# Substitutions in a minibinder against Nocardia panacis RNA polymerase subunit beta

The target was this sequence from the DNA-directed RNA polymerase subunit beta of Nocardia panacis, possibly one domain of the protein: METKADPADTSEARYTHYRNVFGLPATLDFGTGRITVRTSPSLGAVVMPADLGEWVRAHLTRASGGCPPIMCDPVSGRWTALVCPDTGRPDRDLYRKLGRLGVALIGVGLDVDLPTPALAGVEHRGWVVEPCEDAALPPWVVVSAAIGACVVRMALDA

The starting design was a 65-residue minibinder: SSDNEPAFQGLDLRQIEVALDIMYEYYKDAKEVISIIRSLLKQKTFSKEAKKHFRKHLKKFKKLA

Structure prediction before any mutation:
């Protein structure tokens, strides 16, 4: 008898897991099944082209500090990494330089879509690198340094 | 396509120079950047024009070392 949805594969179960296991301040829209997290002084998001993102993932995976959570959006061809933002004032020259590499830091107070189950039907995002239980988000400066190193490495390996 | 955003290609001279500047900002070590630029100058994939720009960039970092 097909009377009950799989509770492990619902937006509500995923939302609870994001909040209670990964410590992400997720919000669930019950009407759509959409799950979002809002950027803040303690949670940032960096968007980059997928090909650069793959190099950054590989670089940070080899580094002792580990790789941030990274999600893909196959519609846009962009990857989004979750980071701990800088505690000081933004370095506008650095952000402008990163923009020339196709990299953008999402501003504070904006919603970022998190992956939902495929059968929930409202989001096409998936995890490239899943969040780790109780893991701190890596600092933005670590990720931005990795981006620079990866562009140089790509040029040397071409 | 009308939604053609800047594509990352890895051989764009301006992007490479920007990445070198980012690395210097992070490491504050001009010797490391100089070493990288010298390796770029050895690559067969870069044109004579590109290598001229790399040499100008190299001189900049030599003053910072």
């Amino acid at each position: 008898m097909e009377t009950k949805a799989d509770p492990a594969d619902t937006s509500e179960a995923r939302y609870t897991h994001y909040r209670n296991v990964f410590g992400l301040p997720a919000t669930l829209d019950f009407g759509t099944g959409r799950i979002t997290v809002r950027t803040s002084p303690s949670l940032g998001a960096v968007v980059m082209p997928a090909d650069l993102g793959e190099w950054v993932r590989a670089h940070l995976t080899r580094a002792s500090g580990g790789c941030p959570p990274i999600m893909c959006d196959p519609v846009s061809g962009r990857w989004t990494a979750l980071v701990c933002p800088d505690t000081g004032r933004p370095d506008r020259d650095l952000y402008r330089k990163l923009g020339r590499l196709g990299v953008a830091l999402i501003g504070v107070g904006l919603d970022v879509d998190l992956p939902t189950p495929a059968l929930a039907g409202v989001e096409h995002r998936g995890w490239v690198v899943e969040p780790c239980e109780d893991a701190a988000l890596p600092p933005w400066v670590v990720v931005s340094a990795a981006i620079g190193a990866c562009v140089v490495r790509m040029a040397l390996d071409a | 396509s009308s939604d053609n955003e800047p594509a990352f290609q890895g051989l764009d001279l301006r992007q490479i120079e920007v990445a070198l500047d980012i690395m210097y900002e992070y490491y504050k070590d001009a010797k490391e950047v100089i070493s990288i630029i010298r390796s770029l100058l050895k690559q067969k994939t870069f044109s004579k024009e590109a290598k001229k720009h790399f040499r100008k960039h190299l001189k900049k970092f030599k003053k910072l070392a």

The site was mostly helical. One part presented the target's L98 and L101 beside the positively charged K97 and R100. The other ran from W140 to L156, with the small residues A145, G148, A149 and A155 among larger hydrophobic ones such as V152. The binder's first helix lay against both parts, and its second helix reached V152, A155 and L156.

All structures and changes in binding described here were computed, and none was measured. Each variant was built on the best design so far and compared with it, and its substitutions were dropped unless noted as kept. Substitutions always refer to the binder.

## Q15E + Y26A

In the first helix, Q15 hydrogen-bonded to the backbone of target R100 and touched L101, while Y26 rested on target V141 and A145. The pair was predicted to impair binding, and the variant could not be placed reliably on the target. Glutamate lacks glutamine's hydrogen bond donor and alanine lacks the ring, so either change could have been responsible.

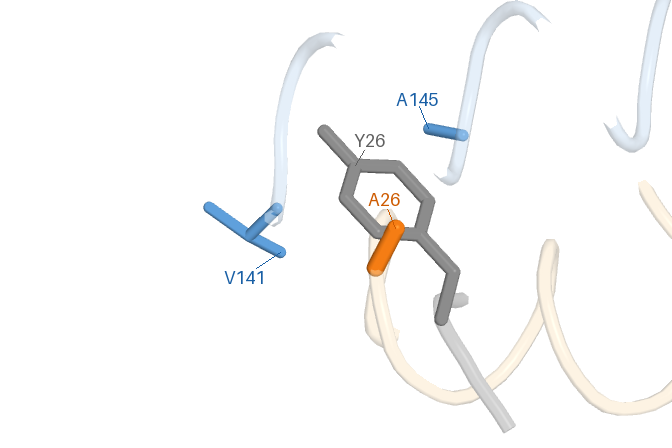
Y26A near target V141 and A145, with the old side chain in gray, the new one in orange and target residues in blue. Only one of the repeated predictions is pictured each time, with dashes for its possible hydrogen bonds; the text counts only contacts that most of the models share.

## D12T + V18D

Loop residue D12 had no consistent target contact, and V18, in the first helix, lay against target K97 and L101. This variant was predicted to stabilize the complex greatly, and both substitutions were kept.

D18 still touched K97 and formed a salt bridge with target R100, while T12 made no lasting contact. Binder I22 also reached target G148, and binder T45 reached A158. A carboxylate beside two basic side chains was the likeliest source of the gain, although T12 may have contributed indirectly.

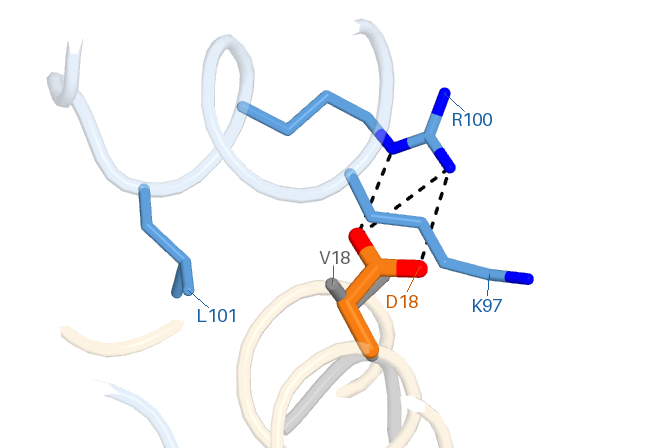
V18D with target K97, R100 and L101.

## R14Q + I36M + S39E

R14, in the first helix, sat against target R100, bringing two positive charges together. In the second helix, I36 touched target V152 and S39 only grazed L156. The combination was predicted to improve binding, and all three substitutions were kept.

Q14 retained the R100 contact without the like charge, M36 extended to target R153, and E39 settled against L156. Salt bridges appeared from binder D18 to target K97 and from binder E32 to target R153, though binder Q43 lost its hydrogen bond to the L156 backbone. Reduced repulsion and a better-seated second helix were both plausible explanations.

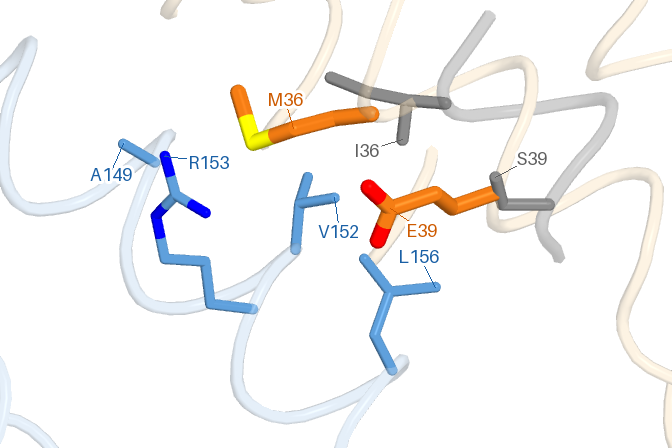
I36M and S39E with target A149, V152, R153 and L156.

## L20I + Y26V

Both positions lay in the first helix. L20 touched target V152, and Y26 now spread over target L94, W140, V141, S144 and A145. The pair was predicted to be harmless, with no real gain either.

I20 only brushed V152, V26 held just V141 and A145, and binder D18 and D21 lost their salt bridges to target K97. That so much contact could go suggested that the tyrosine ring and those bridges were dispensable, at least in this combination.

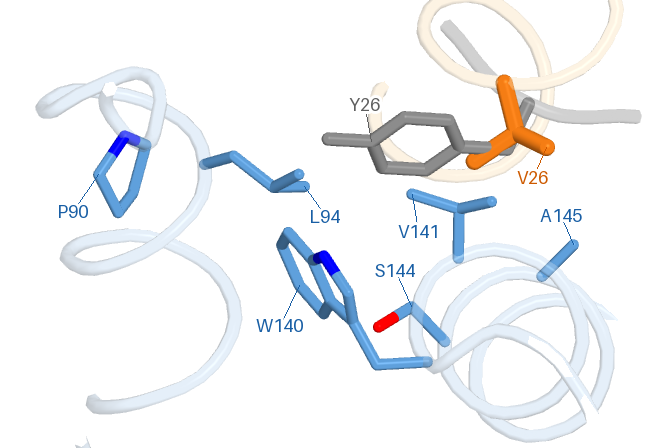
Y26V with target L94, W140, V141, S144 and A145.

## F8L + L20W + I22D

Loop residue F8 had no stable contact at this stage. L20 leaned on target V152, and I22, also in the first helix, fitted among target L94, K97, L98 and S144. Together, the changes were predicted to destabilize the complex severely, and no dependable binding pose emerged. Aspartate would have put a charge against leucines, and tryptophan may have been too bulky at position 20, but neither explanation was isolated.

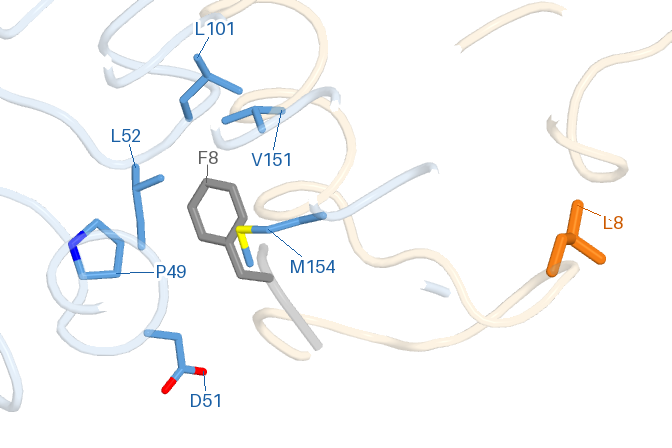
F8L near target L52, V151 and M154, with the variant superimposed on the earlier design's pose.

## Y26M + L40M

Y26 covered the target patch from L94 to A145, and L40, in the second helix, sat on target V152 and L156. Introducing the two methionines was predicted to be very damaging.

M26 preserved the tyrosine's contacts except W140, while M40 lost V152. Binder E32 and M36 both let go of target R153. Since valine had been tolerated at position 26, suspicion fell more on position 40 and a loosened second helix.

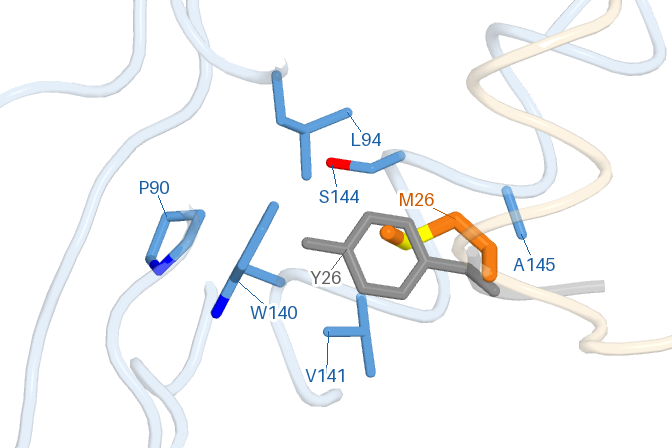
Y26M with target L94, W140, V141, S144 and A145.

## Q15L + L40I

Q15 supplied the hydrogen bond to the target R100 backbone, and L40 contacted target V152 and L156. These substitutions were predicted to impair binding sharply.

L15 touched R100 and L101, but its side chain could not form a hydrogen bond. I40 retained both of leucine's partners, yet the salt bridge from binder E32 to target R153 disappeared. The missing hydrogen bond was one likely cost, and isoleucine's branching near the backbone may have shifted the second helix.

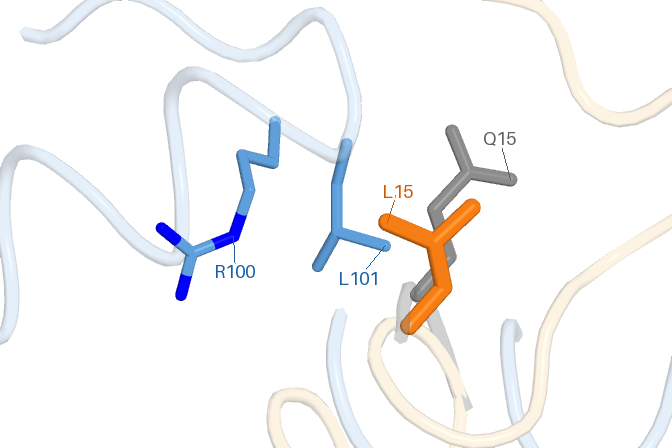
Q15L with target R100 and L101.

## Q15D + I22N

Q15 again started from its contacts with target R100 and L101, and I22 from its place against target L94, K97, L98 and S144. This pairing was predicted to be highly harmful, with the binder's position left uncertain. Aspartate is shorter than glutamine and normally cannot donate a hydrogen bond, while asparagine would have brought a polar amide to a largely hydrophobic spot. Both could have mattered.

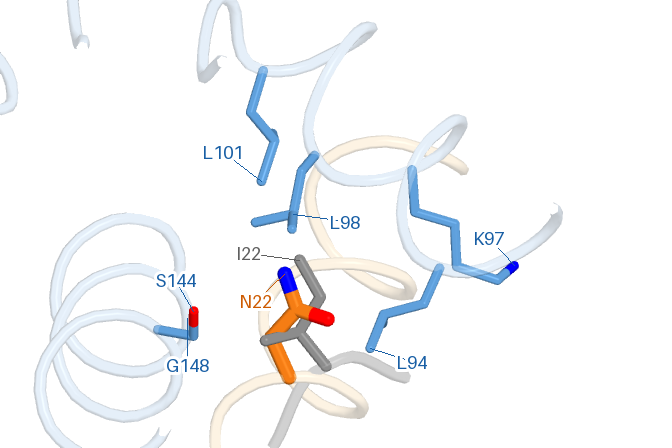
I22N near target L94, K97, L98 and S144, with the variant overlaid on the earlier design's pose.

## A7K + F8L + L20Y

Neither A7 nor F8, both in the N-terminal loop, touched the target consistently, whereas L20 met target V152. The set was predicted to destabilize the complex markedly.

K7 found no regular partner, L8 gained contact with target L52 and M154, and Y20 stayed on V152. Those contacts did not explain the loss. Like the earlier variant with F8L and L20W, this one combined a leucine at position 8 with a ring at position 20, leaving both under suspicion.

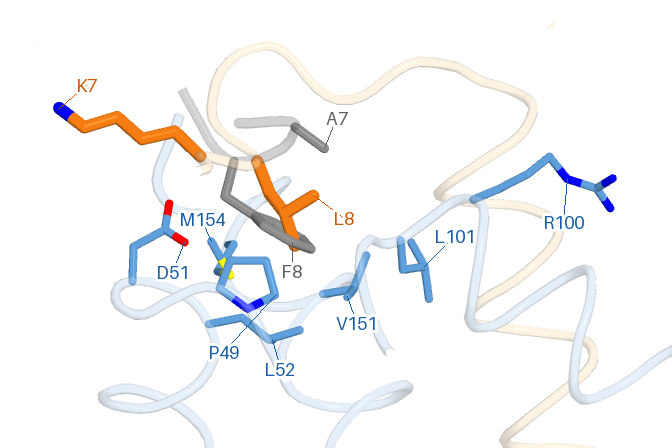
F8L and A7K with target D51, L52, R100, V151 and M154.

## L11H + Y27W + L40F

Loop residue L11 lay on target V151, M154 and A155. Y27, just after the first helix, touched target A145 and A149, and L40 touched V152 and L156. The variant was predicted to be strongly damaging to binding.

H11 lost A155, and W27 no longer held the target. F40 added A155, but binder Q43 came away from target L156. The larger rings may have fitted this surface poorly, and histidine was also more polar than its hydrophobic surroundings.

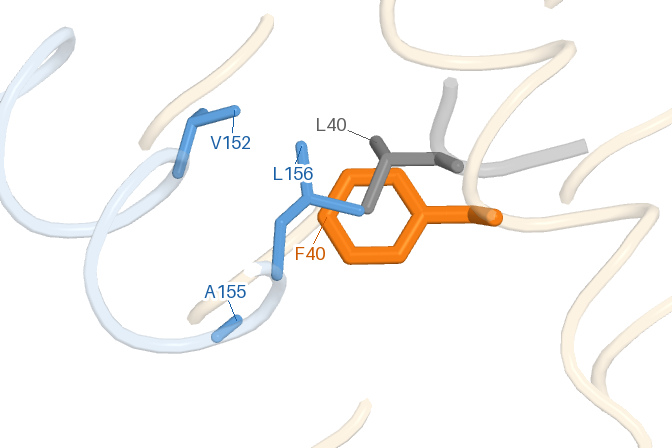
L40F with target V152, A155 and L156.

## F8Y + D18E

F8 lacked a persistent partner, while D18 formed salt bridges with target K97 and R100. Although both changes were conservative, they were predicted to impair binding severely.

Y8 reached target D51, L52 and M154. E18 kept the R100 bridge but lost the one to K97, and binder Q14 left R100. The K97 bridge had been lost before without harm, so it was a weak explanation. The longer acid or the added hydroxyl may instead have disturbed the local fit.

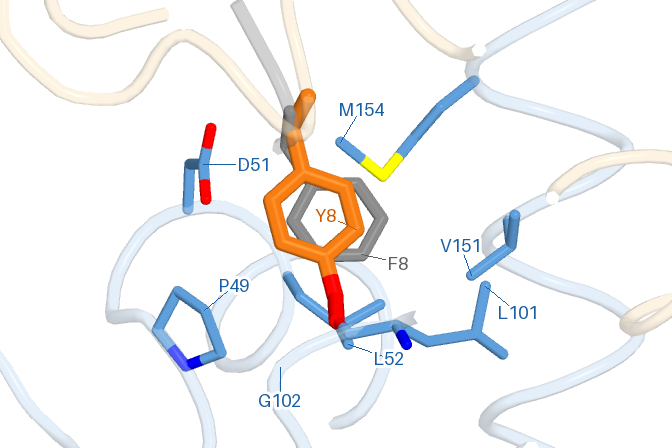
F8Y with target D51, L52 and M154.

## Q14R + I22F

Q14 rested against target R100, and I22 against target L94, K97, L98 and S144. Changing them was predicted to destabilize the complex substantially.

R14 restored the like charge beside R100. F22 reached target L101 and G148 but left S144, and binder D21 and E32 lost contacts with target K97 and R153, respectively. Repulsion fitted the earlier gain that accompanied R14Q, though the ring may also have wedged the binder out of position.

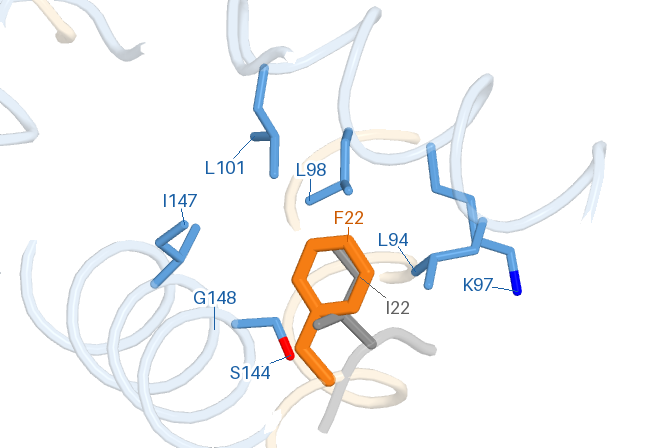
I22F with target L94, K97, L98, L101, S144 and G148.

## L11V + T45K

L11 contacted target V151, M154 and A155, and T45, in the loop after the second helix, now had no steady partner. The pair was predicted to be advantageous, and both substitutions were kept.

V11 held M154 and A155 while giving up V151, and the bridge from binder D18 to target K97 was lost. K45 hydrogen-bonded to the backbone of target A155 and A158. Free carbonyls at the end of a helix suit a lysine, so this was an attractive explanation, but the smaller valine may have helped too.

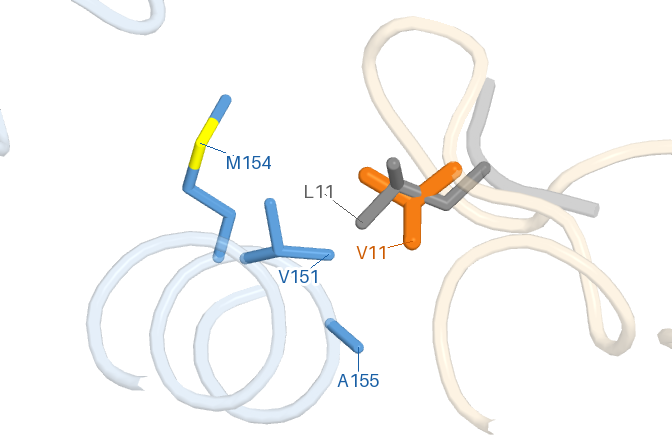
L11V with target V151, M154 and A155.

## D21E + E25R

In the first helix, D21 formed a salt bridge with target K97, and E25 touched target L94. These substitutions were predicted to be tolerated, leaving binding about the same.

R25 formed salt bridges with target D91 and D93. However, E21 touched K97 without bridging to it, and binder Y26 lost target S144 and A145. The gains and losses may have cancelled, or these probably exposed charge pairs may have been worth little.

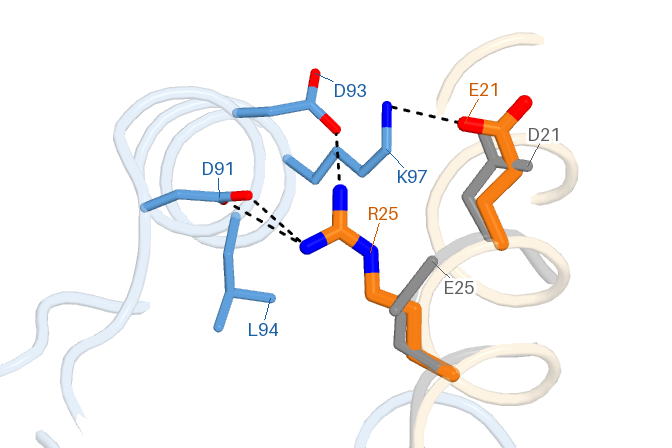
E25R and D21E with target D91, D93, L94 and K97.

## Q9M + V11I

In the N-terminal loop, Q9 skimmed target D51, and V11 sat on target M154 and A155. The two changes were predicted to be very harmful.

M9 had no consistent contact, I11 kept valine's partners, and binder Y27 lost target A149. These small differences did not account for so large an effect. A change in the loop's conformation was possible.

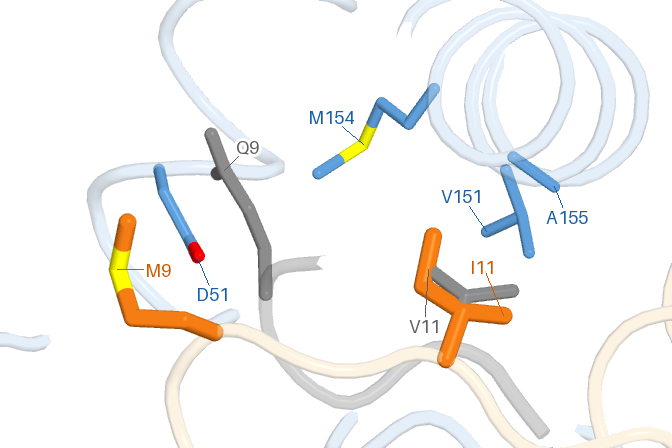
V11I and Q9M with target D51, V151, M154 and A155.

## L20F + I22L + L40E

L20 touched target V152, I22 lay against target K97, L98 and S144, and L40 covered target V152 and L156. This combination was predicted to impair binding drastically, and the modelled complex was too uncertain to interpret. Glutamate at position 40 would have pressed a charge onto hydrophobic side chains, and position 20 again carried a ring. The effect of I22L could not be separated from these.

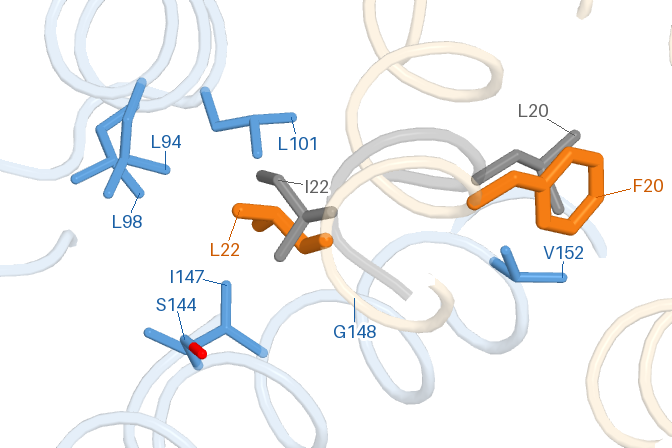
I22L and L20F with target L94, L98, S144, G148 and V152.

## I22V + M23L

I22 contacted target K97, L98 and S144, and its neighbor M23 lay over target G148, A149 and V152. The pair was predicted to be harmless but no improvement.

V22 retained L98 and S144, L23 exchanged V152 for target A145, and binder D18 picked up target L101. Both replacements remained hydrophobic, and valine preserved isoleucine's branching, which probably allowed a similar fit.

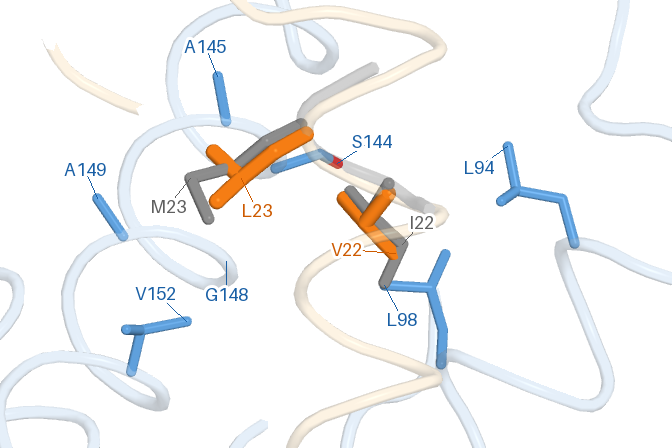
I22V and M23L with target L98, S144, A145, G148, A149 and V152.

## I22S + E39D

I22 sat against target K97, L98 and S144, and E39 against target L156. Shortening both was predicted to destabilize the complex greatly.

S22 hydrogen-bonded to the S144 backbone but lost the packing on K97 and L98, while D39 still touched L156. Binder E25 and Y26 left target L94, and binder M23 shifted from target V152 toward A145. The new hydrogen bond probably could not repay the lost hydrophobic contact, although E39D may have shared the blame.

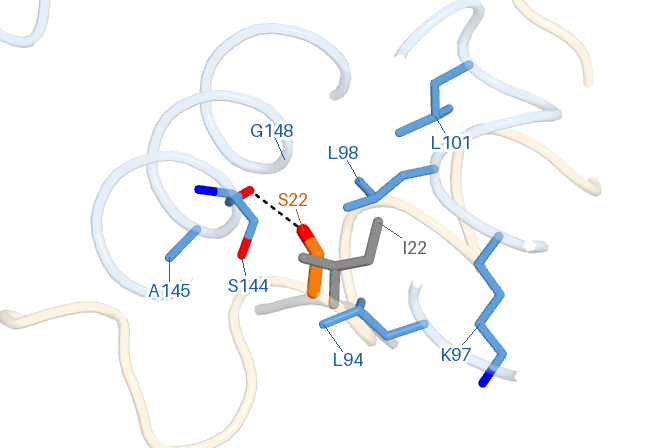
I22S with target L94, K97, L98, S144 and G148.

## The best design and what the target wanted

The best design overall carried L11V + D12T + R14Q + V18D + I36M + S39E + T45K: SSDNEPAFQGVTLQQIEDALDIMYEYYKDAKEVISMIRELLKQKKFSKEAKKHFRKHLKKFKKLA

It was predicted to bind far better than the starting design, with a confidently modelled interface.

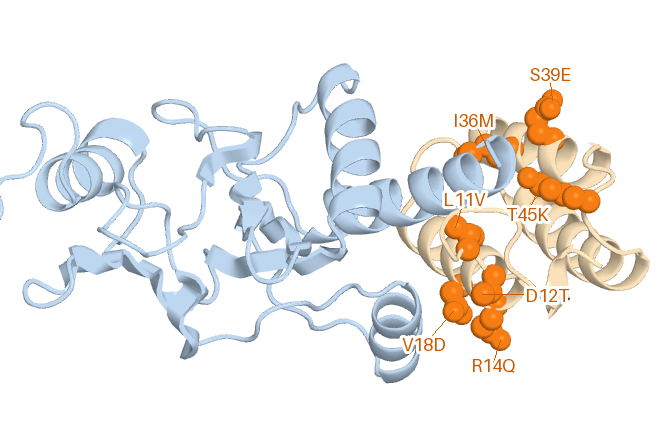
The final complex, with the target in pale blue, the binder in pale orange and side chains that differ from the start as orange spheres.

Every variant combined substitutions, so preferences at single positions remained inferences. Facing target K97 and R100, the predictions favored aspartate at binder position 18, neutral glutamine rather than arginine at 14, and glutamine at 15 for its hydrogen bond to the target backbone.

Through the hydrophobic middle of the site, they favored isoleucine or valine at binder position 22, methionine or leucine at 23, and leucine or isoleucine at 20. Position 26 accepted tyrosine or valine. Near target V152 to A158, the favored binder combination was V11, M36, E39, L40 and K45, with K45 hydrogen-bonding to the backbone at the end of the helix.

The predictions argued against polar residues or phenylalanine at binder position 22 and against aromatic rings at 20. Every variant that replaced binder F8, Q15 or L40 was also predicted to bind less well, even when the new side chain touched more of the target.